A histidine-rich surface poses an awkward chemical problem. Each imidazole ring can donate or accept a hydrogen bond, can take up a proton, and offers a flat face for nonpolar contact, so its preferred partner is hard to guess. The site considered here, on a DinB family protein from Phycisphaerae, had several histidines on helices, bordered by loops and tyrosine-bearing strands. The binder was a 116-residue nanobody.

Target sequence: MSTLDQLLAHDAWTTQRLLEACGDLDNERLDRVFDMGPGTVRSTFIHIIGTMEHWADRIAERIRTQPAPDPSATIDDLKRRLEAAAAALRTVAEDVRSSGRGREMMEVTYEGTCYRFTRGIALVHVATHGMHHRAQIINMLRRLGVDHGIEGDAIEWELAGEPMVGAE

Starting nanobody: QVQLVESGGGLVQPRGSLRLSCAASGFSVSEYIVSWYRQAPGKEREMVSTIDGYTGVTNYSDSVKGRFTISRDNAKNTVYLHMNSLKPEDTAVYYCNAYSGFPSPWGQGTQVTVSS

Computed backbone of the complex, before any changes:
Amino acid sequence: MSTLDQLLAHDAWTTQRLLEACGDLDNERLDRVFDMGPGTVRSTFIHIIGTMEHWADRIAERIRTQPAPDPSATIDDLKRRLEAAAAALRTVAEDVRSSGRGREMMEVTYEGTCYRFTRGIALVHVATHGMHHRAQIINMLRRLGVDHGIEGDAIEWELAGEPMVGAE
Amino acid sequence: QVQLVESGGGLVQPRGSLRLSCAASGFSVSEYIVSWYRQAPGKEREMVSTIDGYTGVTNYSDSVKGRFTISRDNAKNTVYLHMNSLKPEDTAVYYCNAYSGFPSPWGQGTQVTVSS
């Protein structure tokens, strides 16, 4: 298992752990507004998972394959969607590695500005993006008084036995 | 690099309406989280509303929920704040800000004044 595979596996698994920690939250707490990130626990999960899907398509150079997530998606809906997103990213990462395209440049244009970066760094970006927003979720959960033992460190994933989200 | 310019403020009577615009350059509003903030004299800046550019999900502070609507026009790369049922306590300088892990610099803002 490559370091990138470990990074992506930790990313998906830690998002799943946080979703599980939120399984008993009512809609009022899921939708409580905070001045950070997308604004709520629910919308931040939607953002993480939607971004995973978007980048999987972008790295594979295909048009968006998934509709925007339902803004009222339940925790169970988000768990299922995460499993599919994690599997899609894993497939894209394997294709990039097996074809030797990790250093191949890709382009993204925003408002007339062209950005160029490697396919490999785009995969790393997904994981660091996920870590960033999970820190916001952990902060929101603390403010909501939700007791969980999740710090989100990569070591937690290895100590848990290297779990793989969405594997069959 | 990322720049946001606020406009559309003005003087309005109580229960009136106003639309603010946030014109973005250097990024696509469909790729960022864009938020409206406001700052009244002597008060801290507070978040009013947010729109996730990718998911389209919107959120509102309790003080404006039901009265304000955030929206976007991707073709114009612009985010709007539609303010209805305005009250004197809505008087503030309104700012928009983009977030992708790092907030954009604050602009000049646009003044909204609701006469009492």

All structures were computed, and every effect on binding was judged from those models rather than measured. Residues are numbered sequentially along each chain, not by an antibody scheme, and swaps always refer to the nanobody. At each step a script altered the working design, the best one so far. The starting nanobody had no reliable placement on the target.

## Step 1: G26Q+D52G

G26Q+D52G was a predicted loss for binding. It added an amide side chain to CDR1 and removed a carboxylate from CDR2. Neither parent nor variant docked convincingly, so no contacts could explain the difference, and the starting sequence remained the working design.

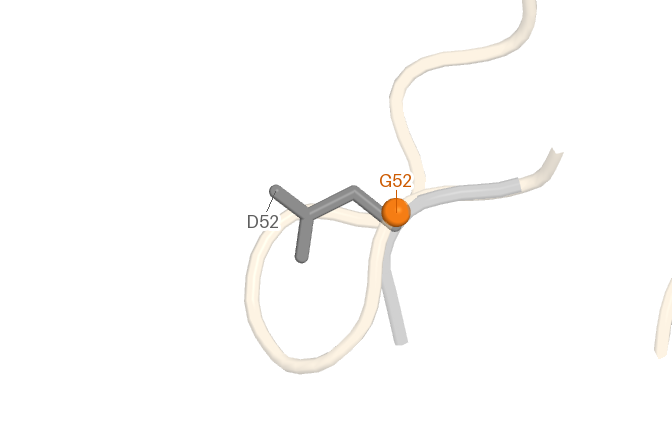
D52G, with the old binder laid onto the new pose and no target residue near enough to draw; close-ups show old side chains in gray, new ones in orange and target residues in blue. Each close-up shows one of several predicted models, with close polar atoms joined by dashes; the description keeps to bonds found in a majority of the models.

## Step 2: D52G+T55A

For D52G+T55A, the predicted change in binding was a decrease. Both swaps trimmed polar side chains from CDR2, and the placement stayed uncertain. D52G was common to both pairs tried so far, but it had not been tested alone and could not be singled out. The pair was dropped.

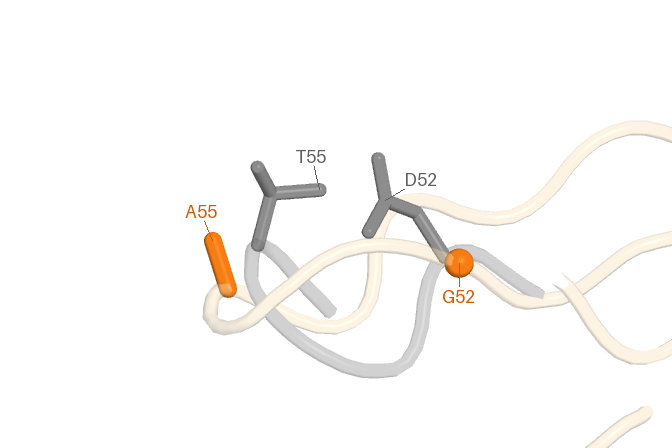
T55A and D52G, with the old binder laid onto the new pose and no target residue close enough to show.

## Step 3: T58I+S100D

With T58I+S100D, binding was expected to increase greatly over the working design. A well-defined complex appeared. In CDR3, D100 hydrogen-bonded to target H47, H129 and H133 and also lay against H133, whereas the binder's I58, in CDR2, made no consistent contact.

A carboxylate can accept several hydrogen bonds at once, which suits a cluster of imidazoles. The contacts pointed to D100, although this step alone could not separate the swaps. Both were carried forward.

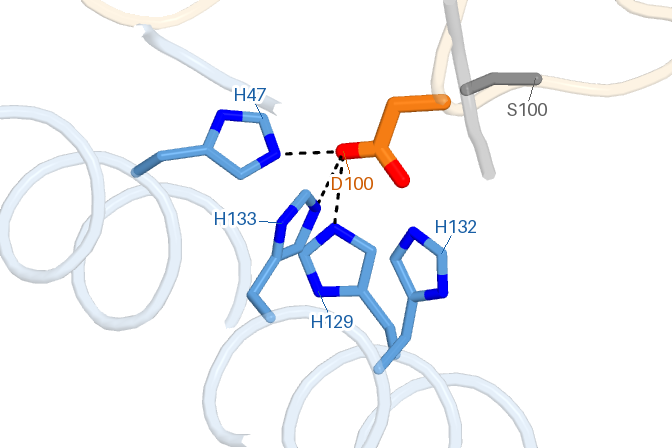
S100D with target H47, H129, H132 and H133.

## Step 4: T55I

When T55I was introduced, predicted binding was sharply weakened. T55 in CDR2 had rested against I46 on a target helix, and with isoleucine the nanobody no longer had a dependable position. A nonpolar neighbor might seem to invite a greasier side chain, but the extra bulk or the missing hydroxyl may have disturbed the loop. Threonine was retained.

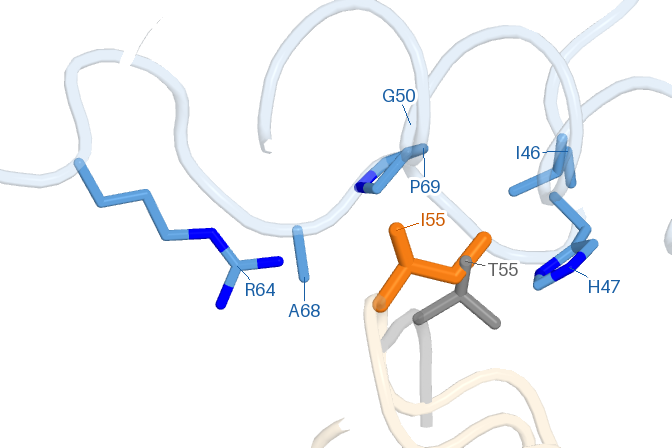
T55I with target I46, H47, G50, R64, A68 and P69.

## Step 5: I33N

Next came I33N, which greatly diminished modelled binding. I33 in CDR1 had packed against target P38 and H47, and the variant could not be placed with confidence. Proline and histidine rings both offer surfaces for a hydrocarbon side chain to cover. Asparagine probably covered them poorly while bringing an amide that needed polar partners. I33 stayed.

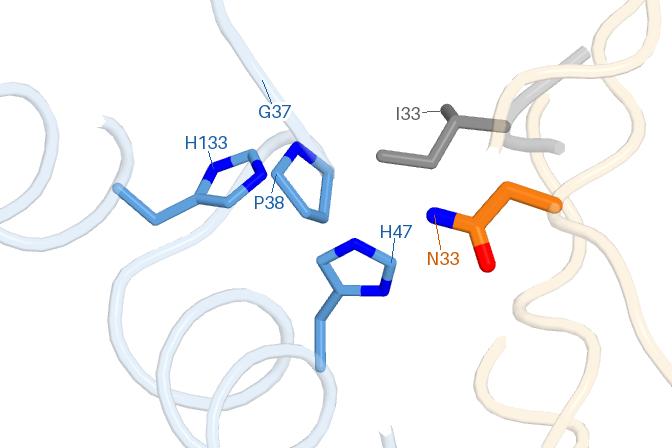
I33N with target G37, P38, H47 and H133.

## Step 6: T50R

Predicted affinity for T50R went down steeply. T50 in CDR2 had only grazed G37 and P38 on a target loop, yet arginine left the docking unresolved. A light contact need not mean spare room: a long, charged side chain may have had nowhere to go so near the target's backbone. The swap was discarded.

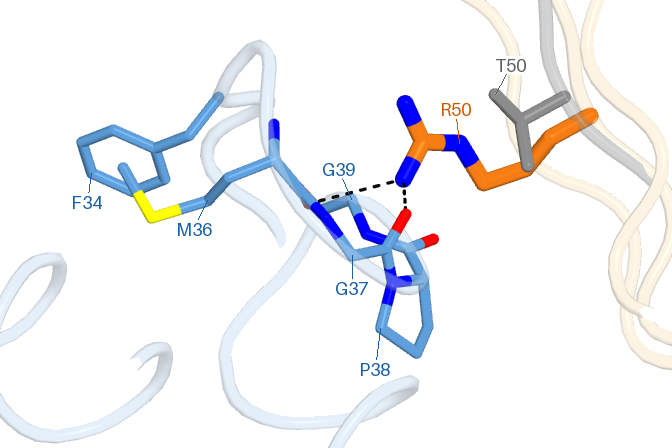
T50R with target F34, M36, G37, P38 and G39.

## Step 7: G26I

G26I was a large predicted loss for binding. G26 in CDR1 had brushed target Y110, E111, T113 and Y115, and with isoleucine the models gave no trustworthy complex. Such faint contacts did not explain so large an effect. Isoleucine branches at its beta carbon and may have restricted the loop's backbone in this design. Glycine was kept.

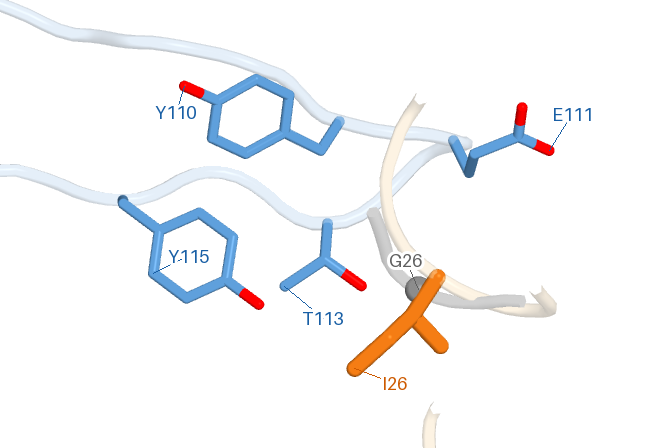
G26I with target Y110, E111, T113 and Y115.

## Step 8: F27Q+N59L

The computed effect of F27Q+N59L on binding was a large decrease. F27 in CDR1 had made only glancing contact with target Y110 and E111. N59 in CDR2 had packed against target V33 and hydrogen-bonded to S43 and the backbone of P38. The variant had no settled binding mode.

Leucine's side chain cannot form those bonds, while replacing the phenylalanine may have loosened CDR1. Either could have been responsible, and neither swap was adopted.

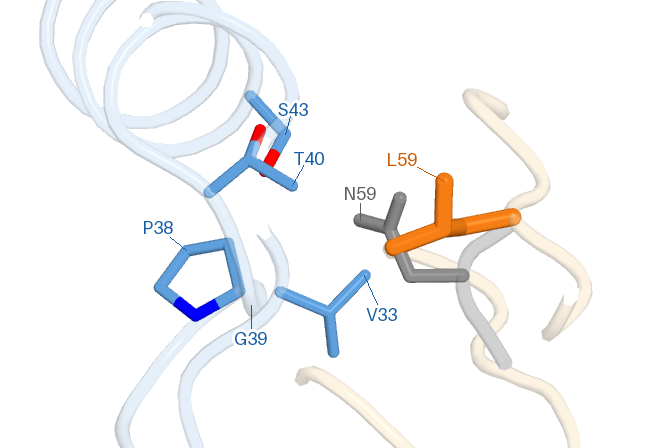
N59L with target V33, P38, G39, T40 and S43.

## Step 9: T50Y

With T50Y, binding was expected to fall far below that of the working design. Threonine's light touch on target G37 and P38 again gave way to an uncertain placement. Tyrosine and arginine differ in charge and shape but are both large, so crowding was the simplest inference. T50 remained.

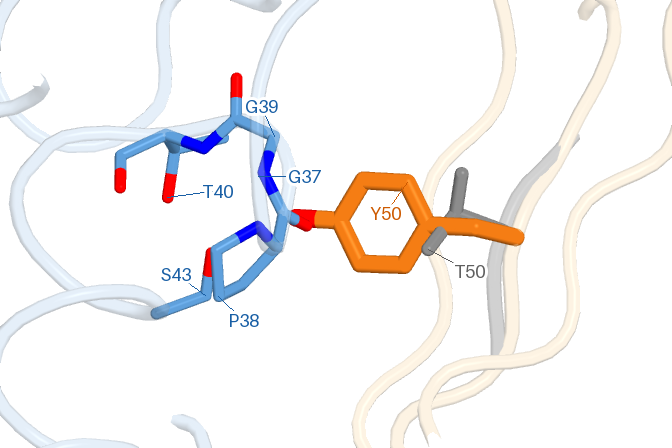
T50Y, with the variant laid onto the earlier design's pose, beside target G37, P38, G39, T40 and S43.

## Step 10: D100S

Introducing D100S weakened predicted binding severely. D100 had bonded to target H47, H129 and H133, and restoring serine removed the well-defined complex even though the binder's I58 was still present. This isolated the aspartate as necessary to the gain in step 3. A short, neutral hydroxyl presumably could not engage three histidines as the carboxylate had. D100 was kept.

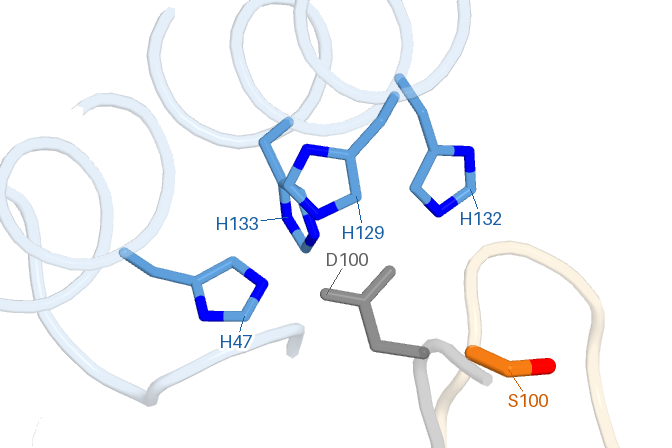
D100S with target H47, H129, H132 and H133.

## Step 11: Y54I

Y54I was examined next, and it enhanced modelled binding. The tyrosine in CDR2 had lain against target H47 and H54. Isoleucine instead sat against target G50, and its backbone hydrogen-bonded to R64. Elsewhere, D100 lost its packing against H133 but kept its hydrogen bonds.

A glycine leaves a shallow hollow on a helix surface, and the smaller side chain may have settled there and let the loop reach R64. This variant became the working design.

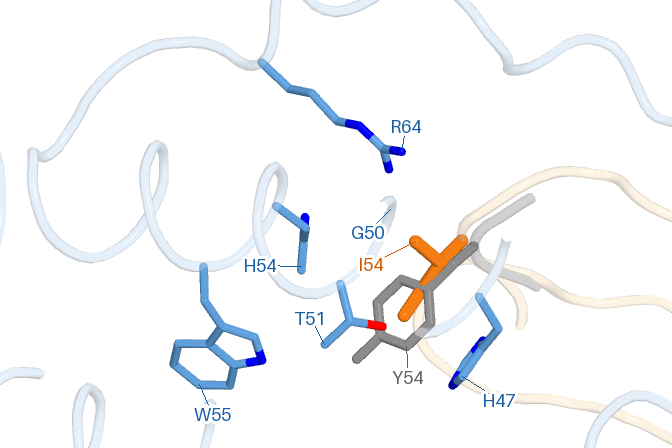
Y54I with target H47, G50, T51, H54, W55 and R64.

## Step 12: E31Q+Y99D

Predicted affinity for E31Q+Y99D dropped a long way. In CDR1, Q31 preserved the glutamate's hydrogen bonds to target H54 and Y110 and its packing on Y110, but lost the salt bridge to R58. In CDR3, D99 still hydrogen-bonded to target H132 and Q136, but lacked the tyrosine's packing against G37 and H132. New contacts from binder S28 to target E111 and from binder I54 to target H47 did not compensate.

The cost may have come from the broken ion pair, the lost nonpolar surface, or a second negative charge beside D100. The pair was set aside with these causes unresolved.

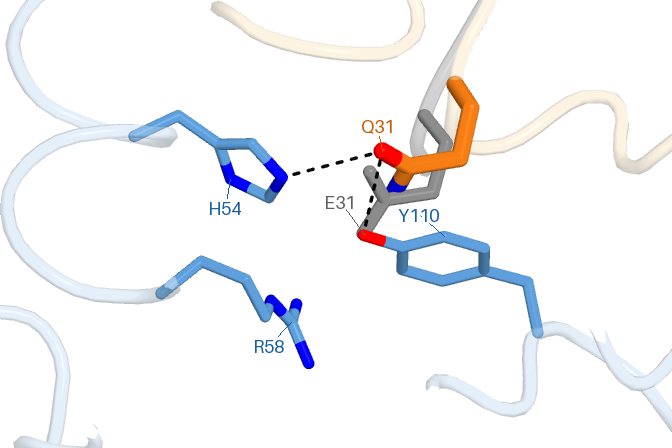
E31Q with target H54, R58 and Y110.

## Step 13: G26H+T50N

G26H+T50N was about neutral for predicted binding. H26 kept the backbone hydrogen bond that G26 now made to target Y115, and added one to T113. N50 exchanged threonine's packing on target P38 for a hydrogen bond to its backbone, while binder Y99 stopped packing against target H132.

New hydrogen bonds often gain little because they replace bonds to water, and opposing effects could also have cancelled. The tolerance of a modest asparagine fitted the idea of limited room at position 50. The working design was unchanged.

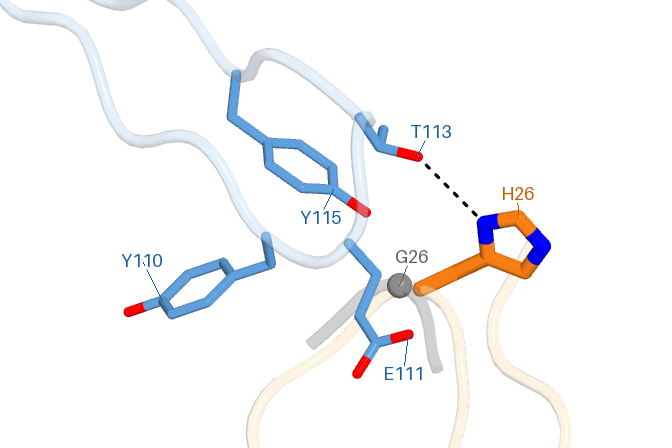
G26H with target Y110, E111, T113 and Y115.

## Step 14: S104N

For S104N, essentially no change in binding was predicted. Neither serine nor asparagine at this CDR3 position made lasting contact with the target, so exchanging one small polar group for another probably had little to act on. Serine stayed.

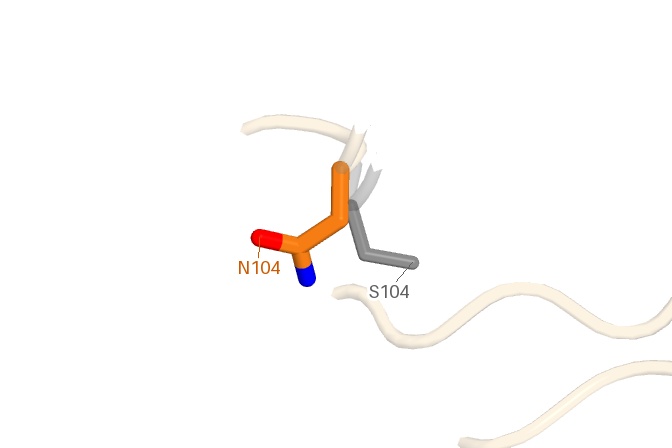
S104N, with no target residue near enough to be drawn.

## Step 15: D52N

With D52N, binding was expected to decrease markedly. D52 in CDR2 had both hydrogen-bonded to target H47 and packed against it, and the variant lost any convincing placement. Asparagine is nearly the same size as aspartate, but it is neutral and replaces one accepting oxygen with a donor. This suggested that the carboxylate itself mattered beside H47, the histidine that D100 also engaged. D52 was retained.

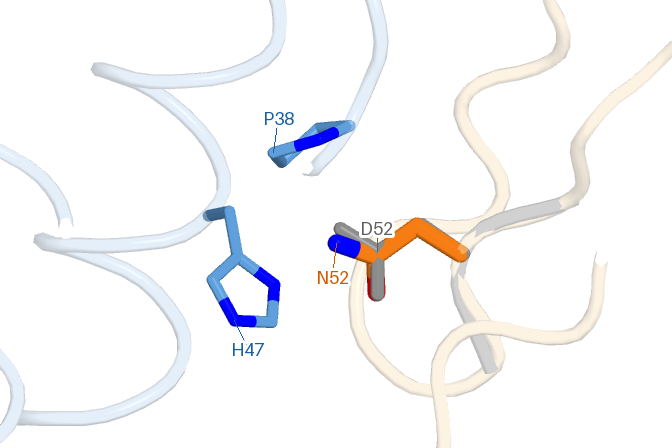
D52N, with the variant laid onto the earlier design's pose, beside target P38 and H47.

## Step 16: G26L

When G26L was introduced, predicted binding was left essentially unchanged. Leucine kept the backbone hydrogen bond to target Y115 and added no contact. Like histidine, it is unbranched at the beta carbon, which may explain why both were tolerated where isoleucine was not. However, isoleucine had been tried before Y54I, so the comparison was imperfect. G26 remained.

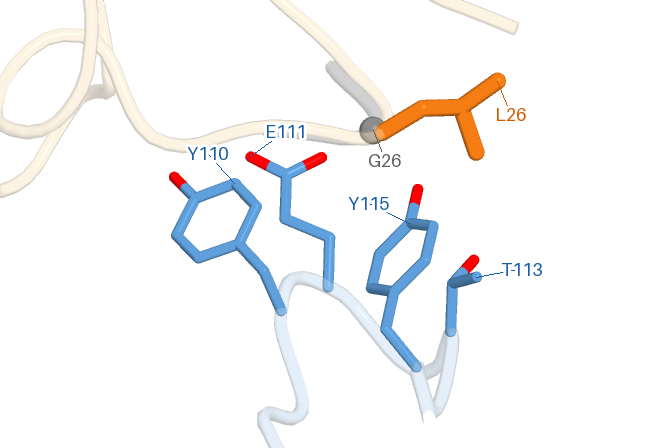
G26L with target Y110, E111, T113 and Y115.

## Step 17: I54F

The swap I54F diminished modelled binding. Phenylalanine covered target G50, T51 and H54, but the backbone hydrogen bond to R64 disappeared. Nearby, binder T55 shifted from target P69 to A68, while binder V57 and N59 gained packing against S43 and V33, respectively.

Broader contact thus did not mean a better design. Both aromatic residues tried here lacked the bond to R64, suggesting that a ring held the loop in a less favorable position. Isoleucine was kept.

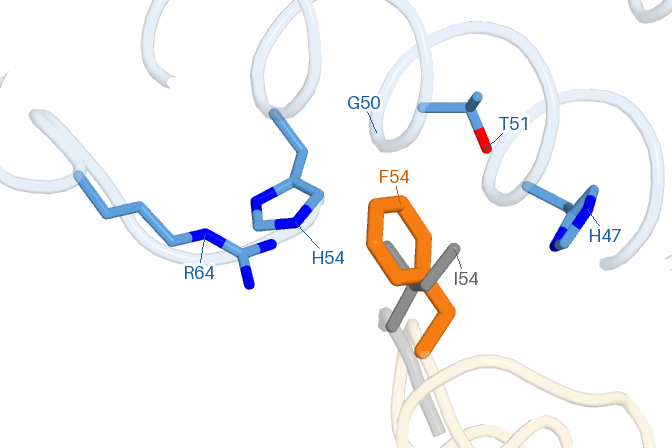
I54F with target H47, G50, T51, H54 and R64.

## Step 18: Y99M

Predicted affinity for Y99M went up. Y99 had packed against target G37 and H132 and hydrogen-bonded to H132 and Q136, whereas methionine merely skimmed G37. The gains lay elsewhere: binder I54 packed against target H54, D100 regained its packing on H133, and F102 met target Y115.

A flexible, uncharged side chain may have let the rest of the nanobody seat better. Step 12 had preserved the hydrogen bonds from this position and still fared badly, though with a second swap involved. Y99M was carried forward.

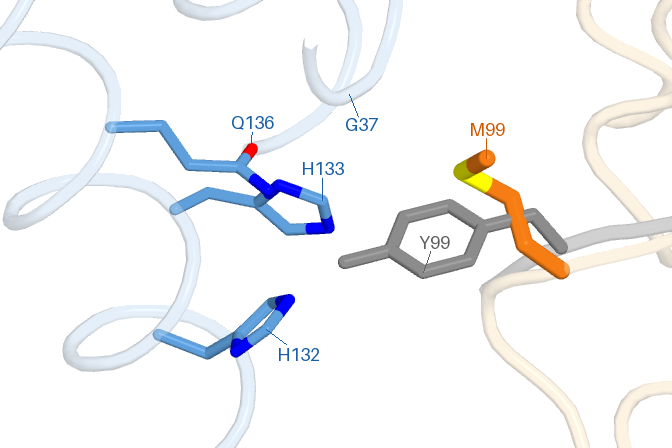
Y99M with target G37, H132, H133 and Q136.

## The resulting design

The best design overall combined Y54I+T58I+Y99M+S100D. It had a confidently modelled interface and was predicted to bind far better than the starting nanobody.

Final nanobody: QVQLVESGGGLVQPRGSLRLSCAASGFSVSEYIVSWYRQAPGKEREMVSTIDGITGVINYSDSVKGRFTISRDNAKNTVYLHMNSLKPEDTAVYYCNAMDGFPSPWGQGTQVTVSS

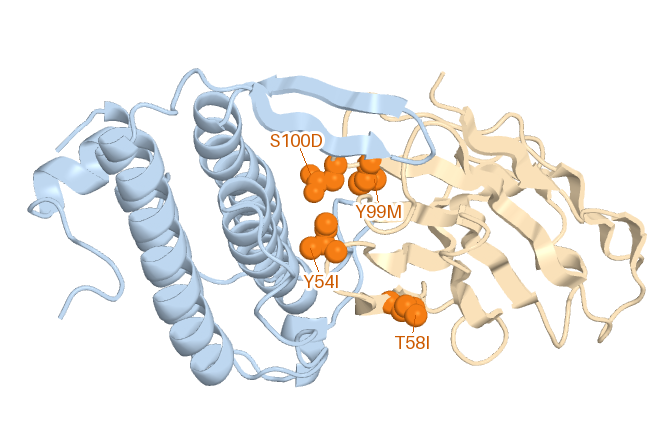
The whole final complex, with the target in pale blue, the binder in pale orange and the side chains that differ from the start as orange spheres.

## What this target wants from a binder

Above all, the predictions favored carboxylates facing the histidines: binder D100 against target H47, H129 and H133, and binder D52 against H47. Neither tolerated the neutral replacement tried. Around them, the models favored hydrocarbon at binder position 33, over target P38 and H47, and isoleucine rather than a ring at 54, with its backbone bonded to target R64. Threonine was preferred to isoleucine at 55, a modest side chain to a large one at 50, and methionine to tyrosine at 99.

Binder E31, paired with target R58, and binder N59, bonded to the target's S43 and P38 backbone, looked worth preserving, although each was changed only alongside another swap. Framework Y37 and M47 against target D35, and binder V57 against target I46 and P71, also contributed contacts but were never varied. Binder positions 26 and 104 offered no predicted gain, and the value of I58 was never isolated.

The predictions argued against neutralizing either aspartate, putting a polar amide at 33, crowding 50 or 55, and placing isoleucine at 26. They favored side chains that let the whole interface fit, even when those side chains made fewer contacts themselves.